# An antibody Fv against a putative proteic killer suppression protein

Target, from Microbacterium: MQLQFGDEELEHLAYETVSGADGWPAPLLRRYRRVLQMISAATSPADLEALLSLRVLSAPSGVASGATLRIDDEHRLRVSYPRVNSGAVAVIEAVEQD

Starting Fv: VH: QVQLVQSGAEVKKPGSSVKVSCKASGGISRYYNASWVRQAPGQGLEWMGWINRRRGITNYAQKFQGRVIITADESSNTAYMELNSLKSEDTAVYYCAKINGIFDSSTETINNLVFEIWGQGTMVTVSS VL: DIVLTQTPLSLPVSLGDQASISCRSSQSLVDSNGITSLHWYLQKPGQSPKLLIYKLSNRESGVPDRFSGSGSGTDFTLKISRVEAEDLGVYFCSQGLSGESVTFGAGTKLELK

Binder residues carry VH or VL and are numbered sequentially along each chain; unprefixed residues are the target's. The site spans an acidic stretch, Asp7, Glu8 and Glu9, and strands bearing Arg78, Glu93 and Val95. VH addresses mainly the acidic stretch, while VL pairs with charges on the strands.

All structures and outcomes here are computed, and none comes from an assay.

## Design 1: VH p.Glu116Trp

VH Glu116, in CDR-H3, only grazes Arg78 and Ala94. Its replacement is predicted to be beneficial and becomes the baseline. The indole lies against Glu93 and Ala94, probably adding buried surface while removing a negative charge near Glu93.

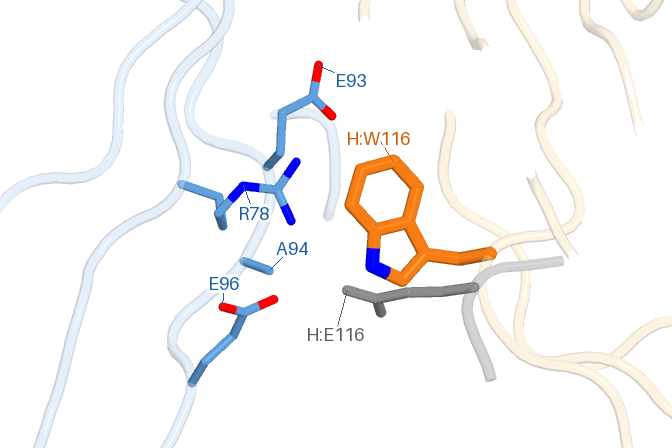
VH p.Glu116Trp beside Arg78, Glu93, Ala94 and Glu96, with the old side chain gray, the new orange and the target blue. Throughout, dashed lines are the polar contacts of just the one model drawn; the text goes by what most predictions agree on, which may be fewer bonds.

## Design 2: VH p.Ile102Trp + VL p.Ser32His

VH Ile102 brushes Gln4 and Phe5, and VL Ser32 brushes Asn85. The pair is predicted to be neutral and is dropped. The tryptophan only skims Phe5 and Gly6, and the histidine finds no lasting partner, so the added bulk apparently goes unused.

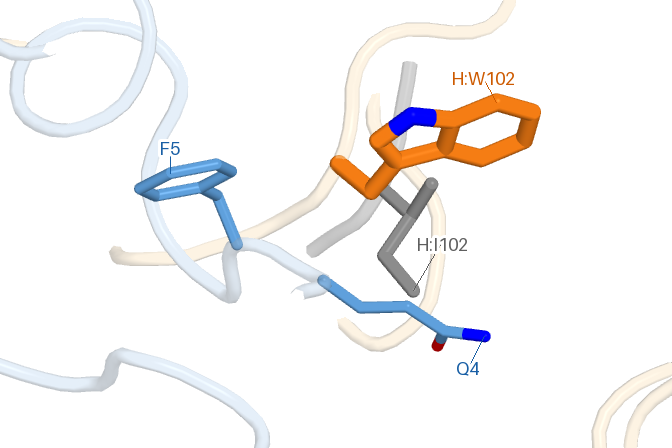
VH p.Ile102Trp with Gln4 and Phe5.

## Design 3: VH p.Ile28Thr + VH p.Gly101Gln

VH Ile28 rests on Trp24, and VH Gly101 hydrogen-bonds to Gly6, backbone to backbone. This design ranks far lower, with no reliable placement on the target. Threonine may weaken a hydrophobic contact, or glutamine may disturb the backbone pairing.

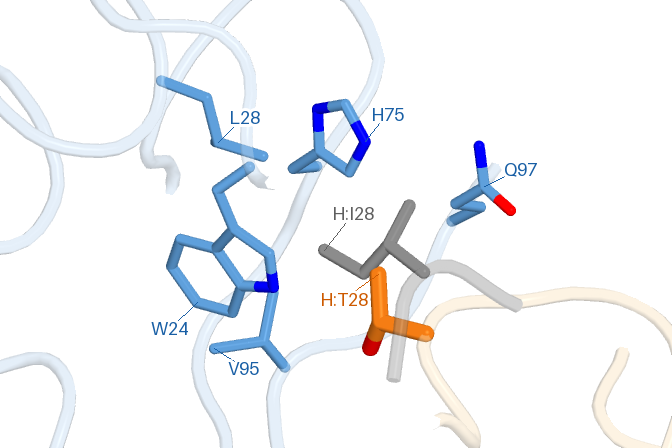
VH p.Ile28Thr, overlaid on the earlier pose, with Trp24, Leu28, His75, Val95 and Gln97.

## Design 4: VH p.Tyr31Arg + VH p.Ile102Trp + VL p.Ser61Tyr

VH Tyr31 contacts Glu9 and hydrogen-bonds to Asp22. VH Ile102 lightly touches Gln4 and Phe5, as VL Ser61 does Arg78 and Glu96. The ranking hardly moves, and the baseline stays. VL Tyr61 settles against Thr68, Arg76 and Arg78, but VH Arg31 gives up the Asp22 bond, so gains and losses may cancel.

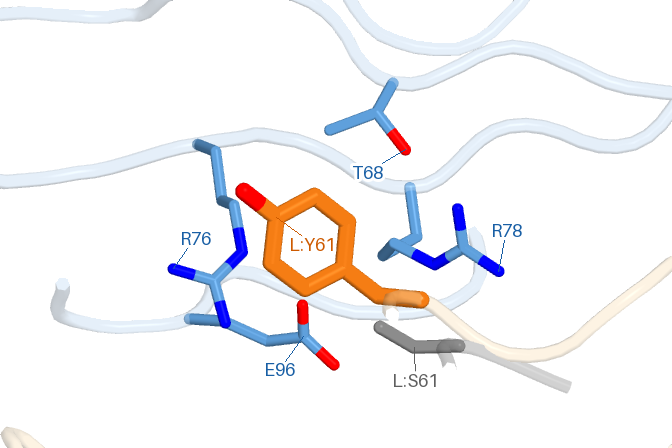
VL p.Ser61Tyr with Thr68, Arg76, Arg78 and Glu96.

## Design 5: VH p.Arg55Tyr

VH Arg55, in CDR-H2, forms a salt bridge with Glu8. The replacement is neutral in the prediction and is not kept. Tyrosine makes only glancing contact with Glu8, which suggests that this bridge is dispensable here.

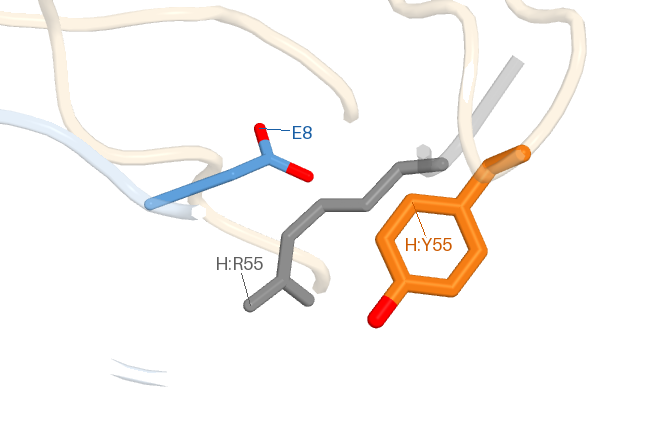
VH p.Arg55Tyr next to Glu8.

## Design 6: VH p.Asn33Asp

VH Asn33, in CDR-H1, just reaches Glu8. The modelled interaction is essentially unchanged, as is the baseline. Aspartate puts a like charge near Glu8, yet the expected repulsion carries no evident cost.

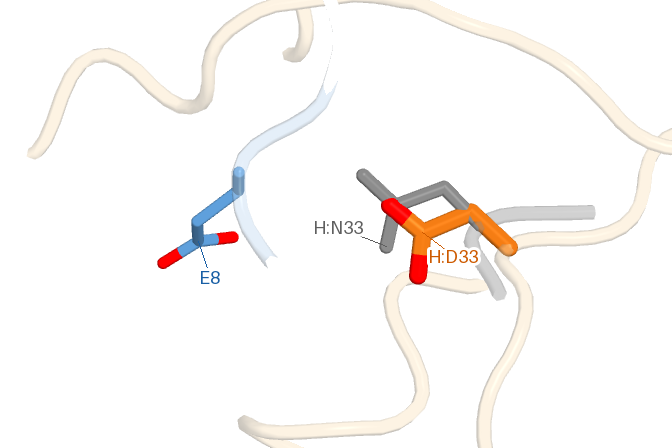
VH p.Asn33Asp next to Glu8.

## Design 7: VH p.Asn52Leu + VH p.Gly56Arg + VH p.Gly101Asn

VH Asn52 hydrogen-bonds to Glu8, VH Gly56 has no stable contact, and VH Gly101 pairs with the Gly6 backbone. The design comes out ahead in the prediction and becomes the baseline. VH Asn101 keeps that pairing and adds hydrogen bonds to Asp7 and Glu8, whereas VH Leu52 merely grazes Glu8 and VH Arg56 stays free. The richer network is the likeliest cause, though no replacement is tested alone.

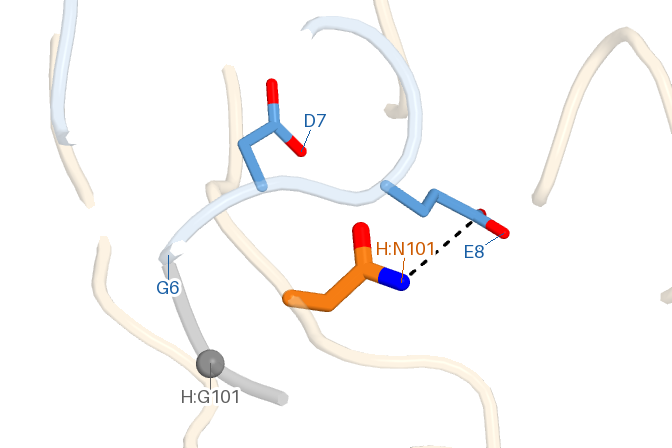
VH p.Gly101Asn with Gly6, Asp7 and Glu8.

## Design 8: VH p.Asn100Leu + VH p.Phe103Met

VH Asn100 lies against Asp7 and hydrogen-bonds to the Glu93 backbone, while VH Phe103 skims Glu8. The modelled interaction gets weaker. Methionine fits more closely against Glu8, but leucine cannot reproduce the amide's hydrogen bond, which plausibly matters more.

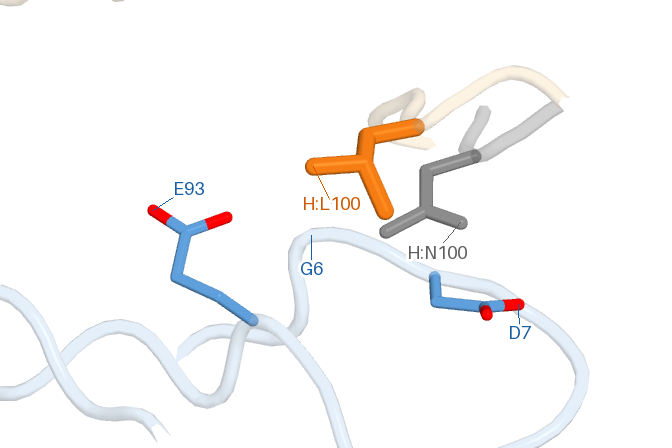
VH p.Asn100Leu with Gly6, Asp7 and Glu93.

## Design 9: VH p.Gly26Ser + VH p.Leu52Phe + VH p.Arg54Ser

VH Gly26 brushes Gln97 and VH Leu52 brushes Glu8; VH Arg54 forms a salt bridge with Glu9 and leans on His12. The combination is predicted to be strongly deleterious. VH Phe52 and VH Ser54 both engage Glu8, but the contacts from position 54 to Glu9 and His12 vanish, a likely source of the loss.

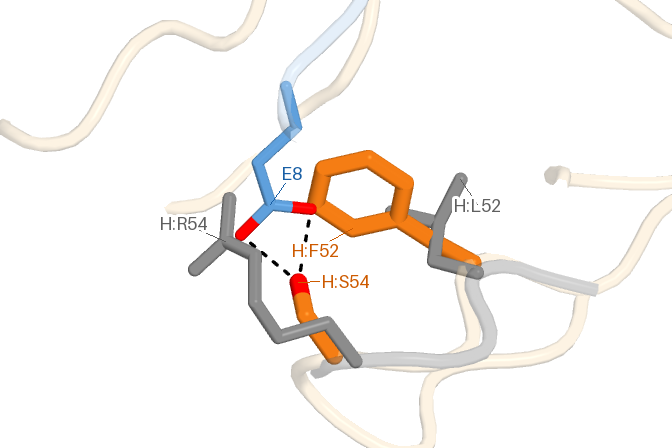
VH p.Arg54Ser + VH p.Leu52Phe around Glu8, with the old binder overlaid on the new pose.

## Design 10: VH p.Gly26Ala + VH p.Arg53Lys + VH p.Arg54Lys

VH Gly26 sits at the edge of Gln97, VH Arg53 has no regular partner, and VH Arg54 holds Glu9 and His12. The design falls far behind in the prediction and cannot be docked with confidence. Charge is conserved, so the guanidinium group's shape may matter, although losing the flexible glycine could also contribute.

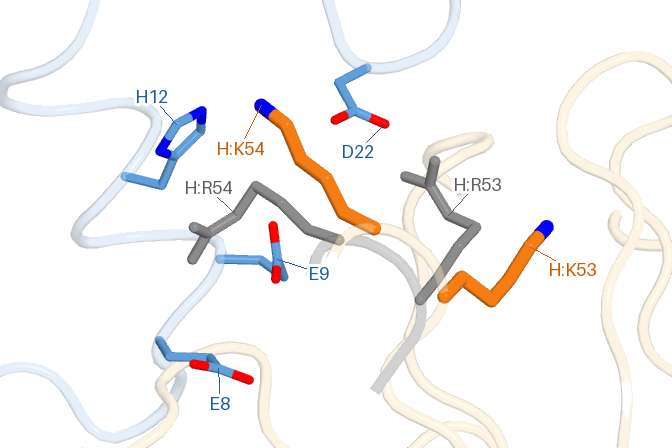
VH p.Arg54Lys + VH p.Arg53Lys, overlaid on the earlier pose, with Glu8, Glu9, His12 and Asp22.

## Design 11: VH p.Ser29Leu + VH p.Glu108Gly

Neither VH Ser29 in CDR-H1 nor VH Glu108 in CDR-H3 makes steady contact with the target. The pair ranks higher and becomes the baseline. The new residues also stay clear, so contacts do not explain the gain. Altered loop conformation or less negative charge near an acidic site are possibilities.

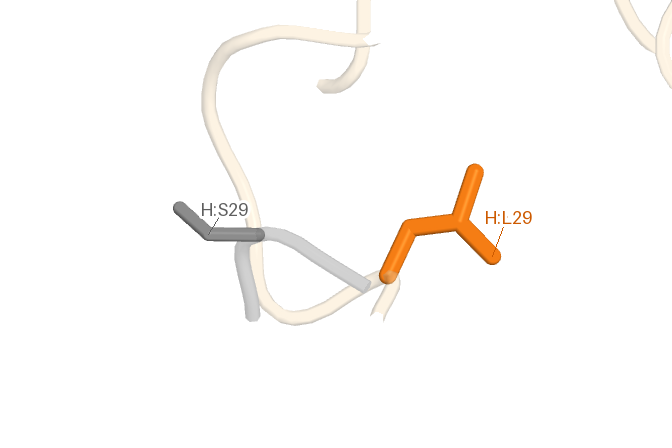
VH p.Ser29Leu, with no target residue close enough to draw.

## Design 12: VH p.Arg54Asn + VH p.Arg55Tyr + VL p.Glu60Gln

VH Arg54, VH Arg55 and VL Glu60 form salt bridges with Glu9, Glu8 and Arg78, respectively. The modelled interaction gets much weaker, and the binding mode is uncertain. Since VH p.Arg55Tyr alone was neutral on an earlier baseline, suspicion falls on the other replacements or on the combined loss of charge pairing.

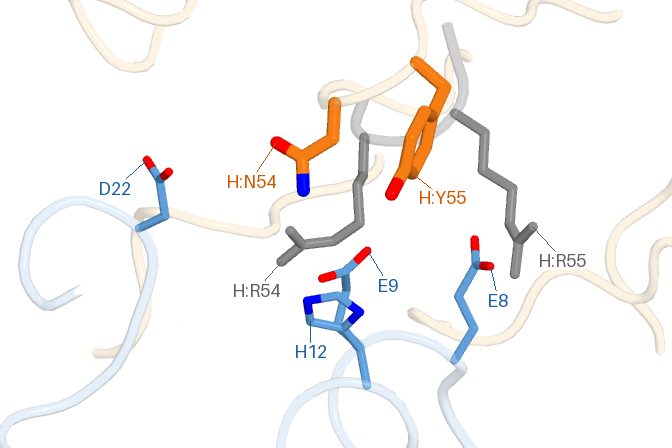
VH p.Arg55Tyr + VH p.Arg54Asn, overlaid on the earlier pose, with Glu8, Glu9, His12 and Asp22.

## Design 13: VH p.Asn111Leu + VH p.Phe115Met

VH Asn111 and VH Phe115, in CDR-H3, have no persistent target contacts. The design ranks level with the baseline and is set aside. Neither new side chain engages the target, consistent with tolerant positions outside the interface.

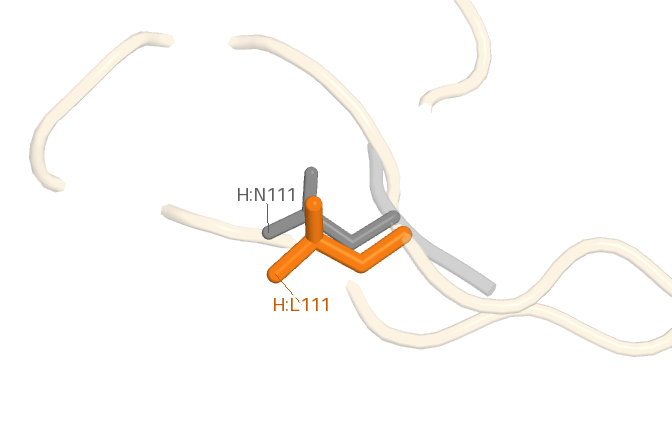
VH p.Asn111Leu, with no target residue within drawing range.

## Design 14: VH p.Asn33Tyr + VH p.Arg54Leu + VH p.Arg55Tyr

VH Asn33 now hydrogen-bonds to Glu8, which VH Arg55 also binds, and VH Arg54 engages Glu9 and His12. The replacements are predicted to be severely deleterious, leaving no dependable model of the complex. Large uncharged side chains are probably poor substitutes for arginines facing these carboxylates.

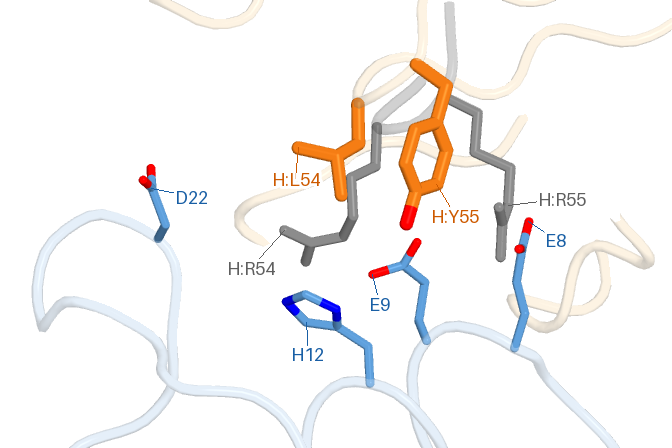
VH p.Arg55Tyr + VH p.Arg54Leu, overlaid on the earlier pose, with Glu8, Glu9, His12 and Asp22.

## Design 15: VH p.Leu52Trp + VL p.Asn33Gly

VH Leu52 has marginal contact with Glu8, and VL Asn33 with Gln4 and Val84. The design ranks much lower. Tryptophan presses against Glu8, the binder shifts, and the bonds from VH Asn33 to Glu8 and VH Lys98 to Asp7 are lost. Together with design 9, this suggests that an aromatic ring crowds VH position 52.

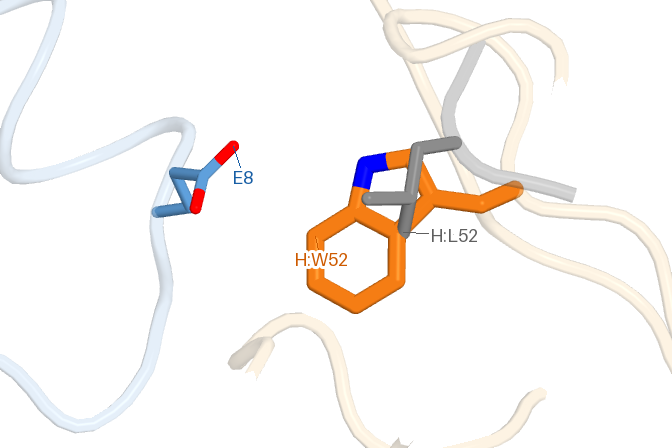
VH p.Leu52Trp next to Glu8.

## Design 16: VH p.Arg30Gln + VL p.Ser61Lys

VH Arg30 rests against Asp22, while VL Ser61 grazes Arg76, Arg78 and Glu96. The pair comes out behind in the prediction. Glutamine retains the Asp22 contact, and lysine meets Glu96 and hydrogen-bonds to the Gln97 backbone. Charge may explain the loss, since a cation leaves Asp22 and another arrives near the target's arginines.

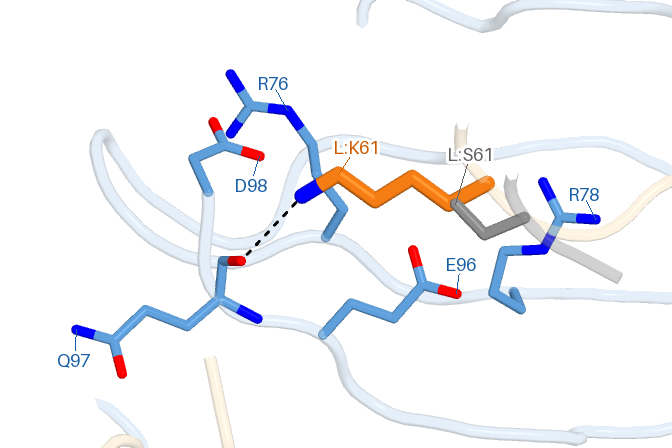
VL p.Ser61Lys with Arg76, Arg78, Glu96, Gln97 and Asp98.

## Design 17: VH p.Ile28Arg + VH p.Asn100Asp + VL p.Ile35Leu

VH Ile28 nestles among Trp24, His75 and Val95. VH Asn100 contacts Asp7 and the Glu93 backbone, and VL Ile35 skims Gln4, Pro82 and Val91. The design ranks far lower and has no trustworthy orientation. Arginine presumably suits the hydrophobic patch poorly, and aspartate would face acidic neighbours without the amide's hydrogen-bond donor.

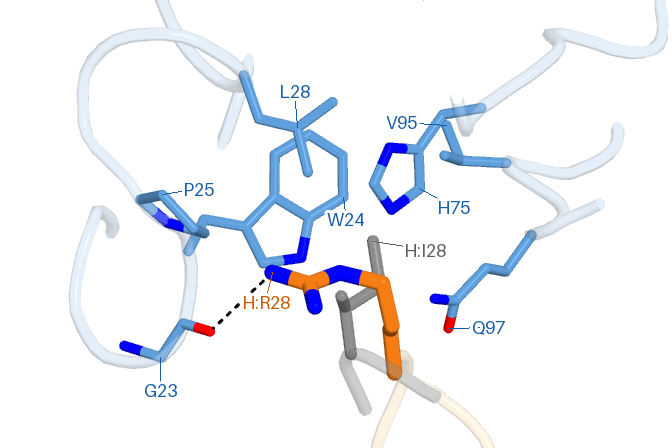
VH p.Ile28Arg, overlaid on the earlier pose, with Gly23, Trp24, Pro25, Leu28, His75, Val95 and Gln97.

## The best design

Design 11 is the best overall and carries the replacements from designs 1, 7 and 11. It ranks far above the start, with a moderately confident predicted interface.

Final Fv: VH: QVQLVQSGAEVKKPGSSVKVSCKASGGILRYYNASWVRQAPGQGLEWMGWILRRRRITNYAQKFQGRVIITADESSNTAYMELNSLKSEDTAVYYCAKINNIFDSSTGTINNLVFWIWGQGTMVTVSS VL: DIVLTQTPLSLPVSLGDQASISCRSSQSLVDSNGITSLHWYLQKPGQSPKLLIYKLSNRESGVPDRFSGSGSGTDFTLKISRVEAEDLGVYFCSQGLSGESVTFGAGTKLELK

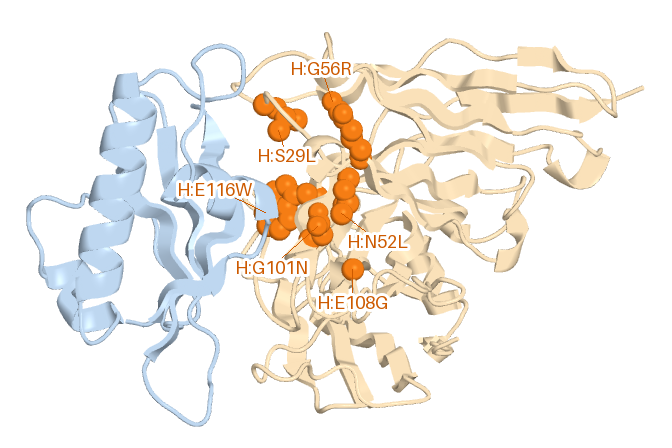
The final complex, target pale blue and binder pale orange, with side chains that differ from the start as orange spheres.

## What the target wants

The predictions favor cations and hydrogen-bond donors along the acidic stretch: VH Arg54 at Glu9 and His12, VH Lys98 at Asp7, and asparagines at VH 100 and 101, which also bond to the target's backbone. They favor nonpolar surface from VH Ile28 at Trp24, His75 and Val95, and from VH Trp116 at Ala94. VL Lys55 and VL Glu60 complete the modelled interface through salt bridges with Glu93 and Arg78.

The predictions argue against replacing VH Arg54, even with lysine, and against aromatics at VH 52, polar residues at VH 28, and leucine or aspartate at VH 100. These warnings all rest on combined replacements, so each is an inference. Only the gain from VH Trp116 is isolated.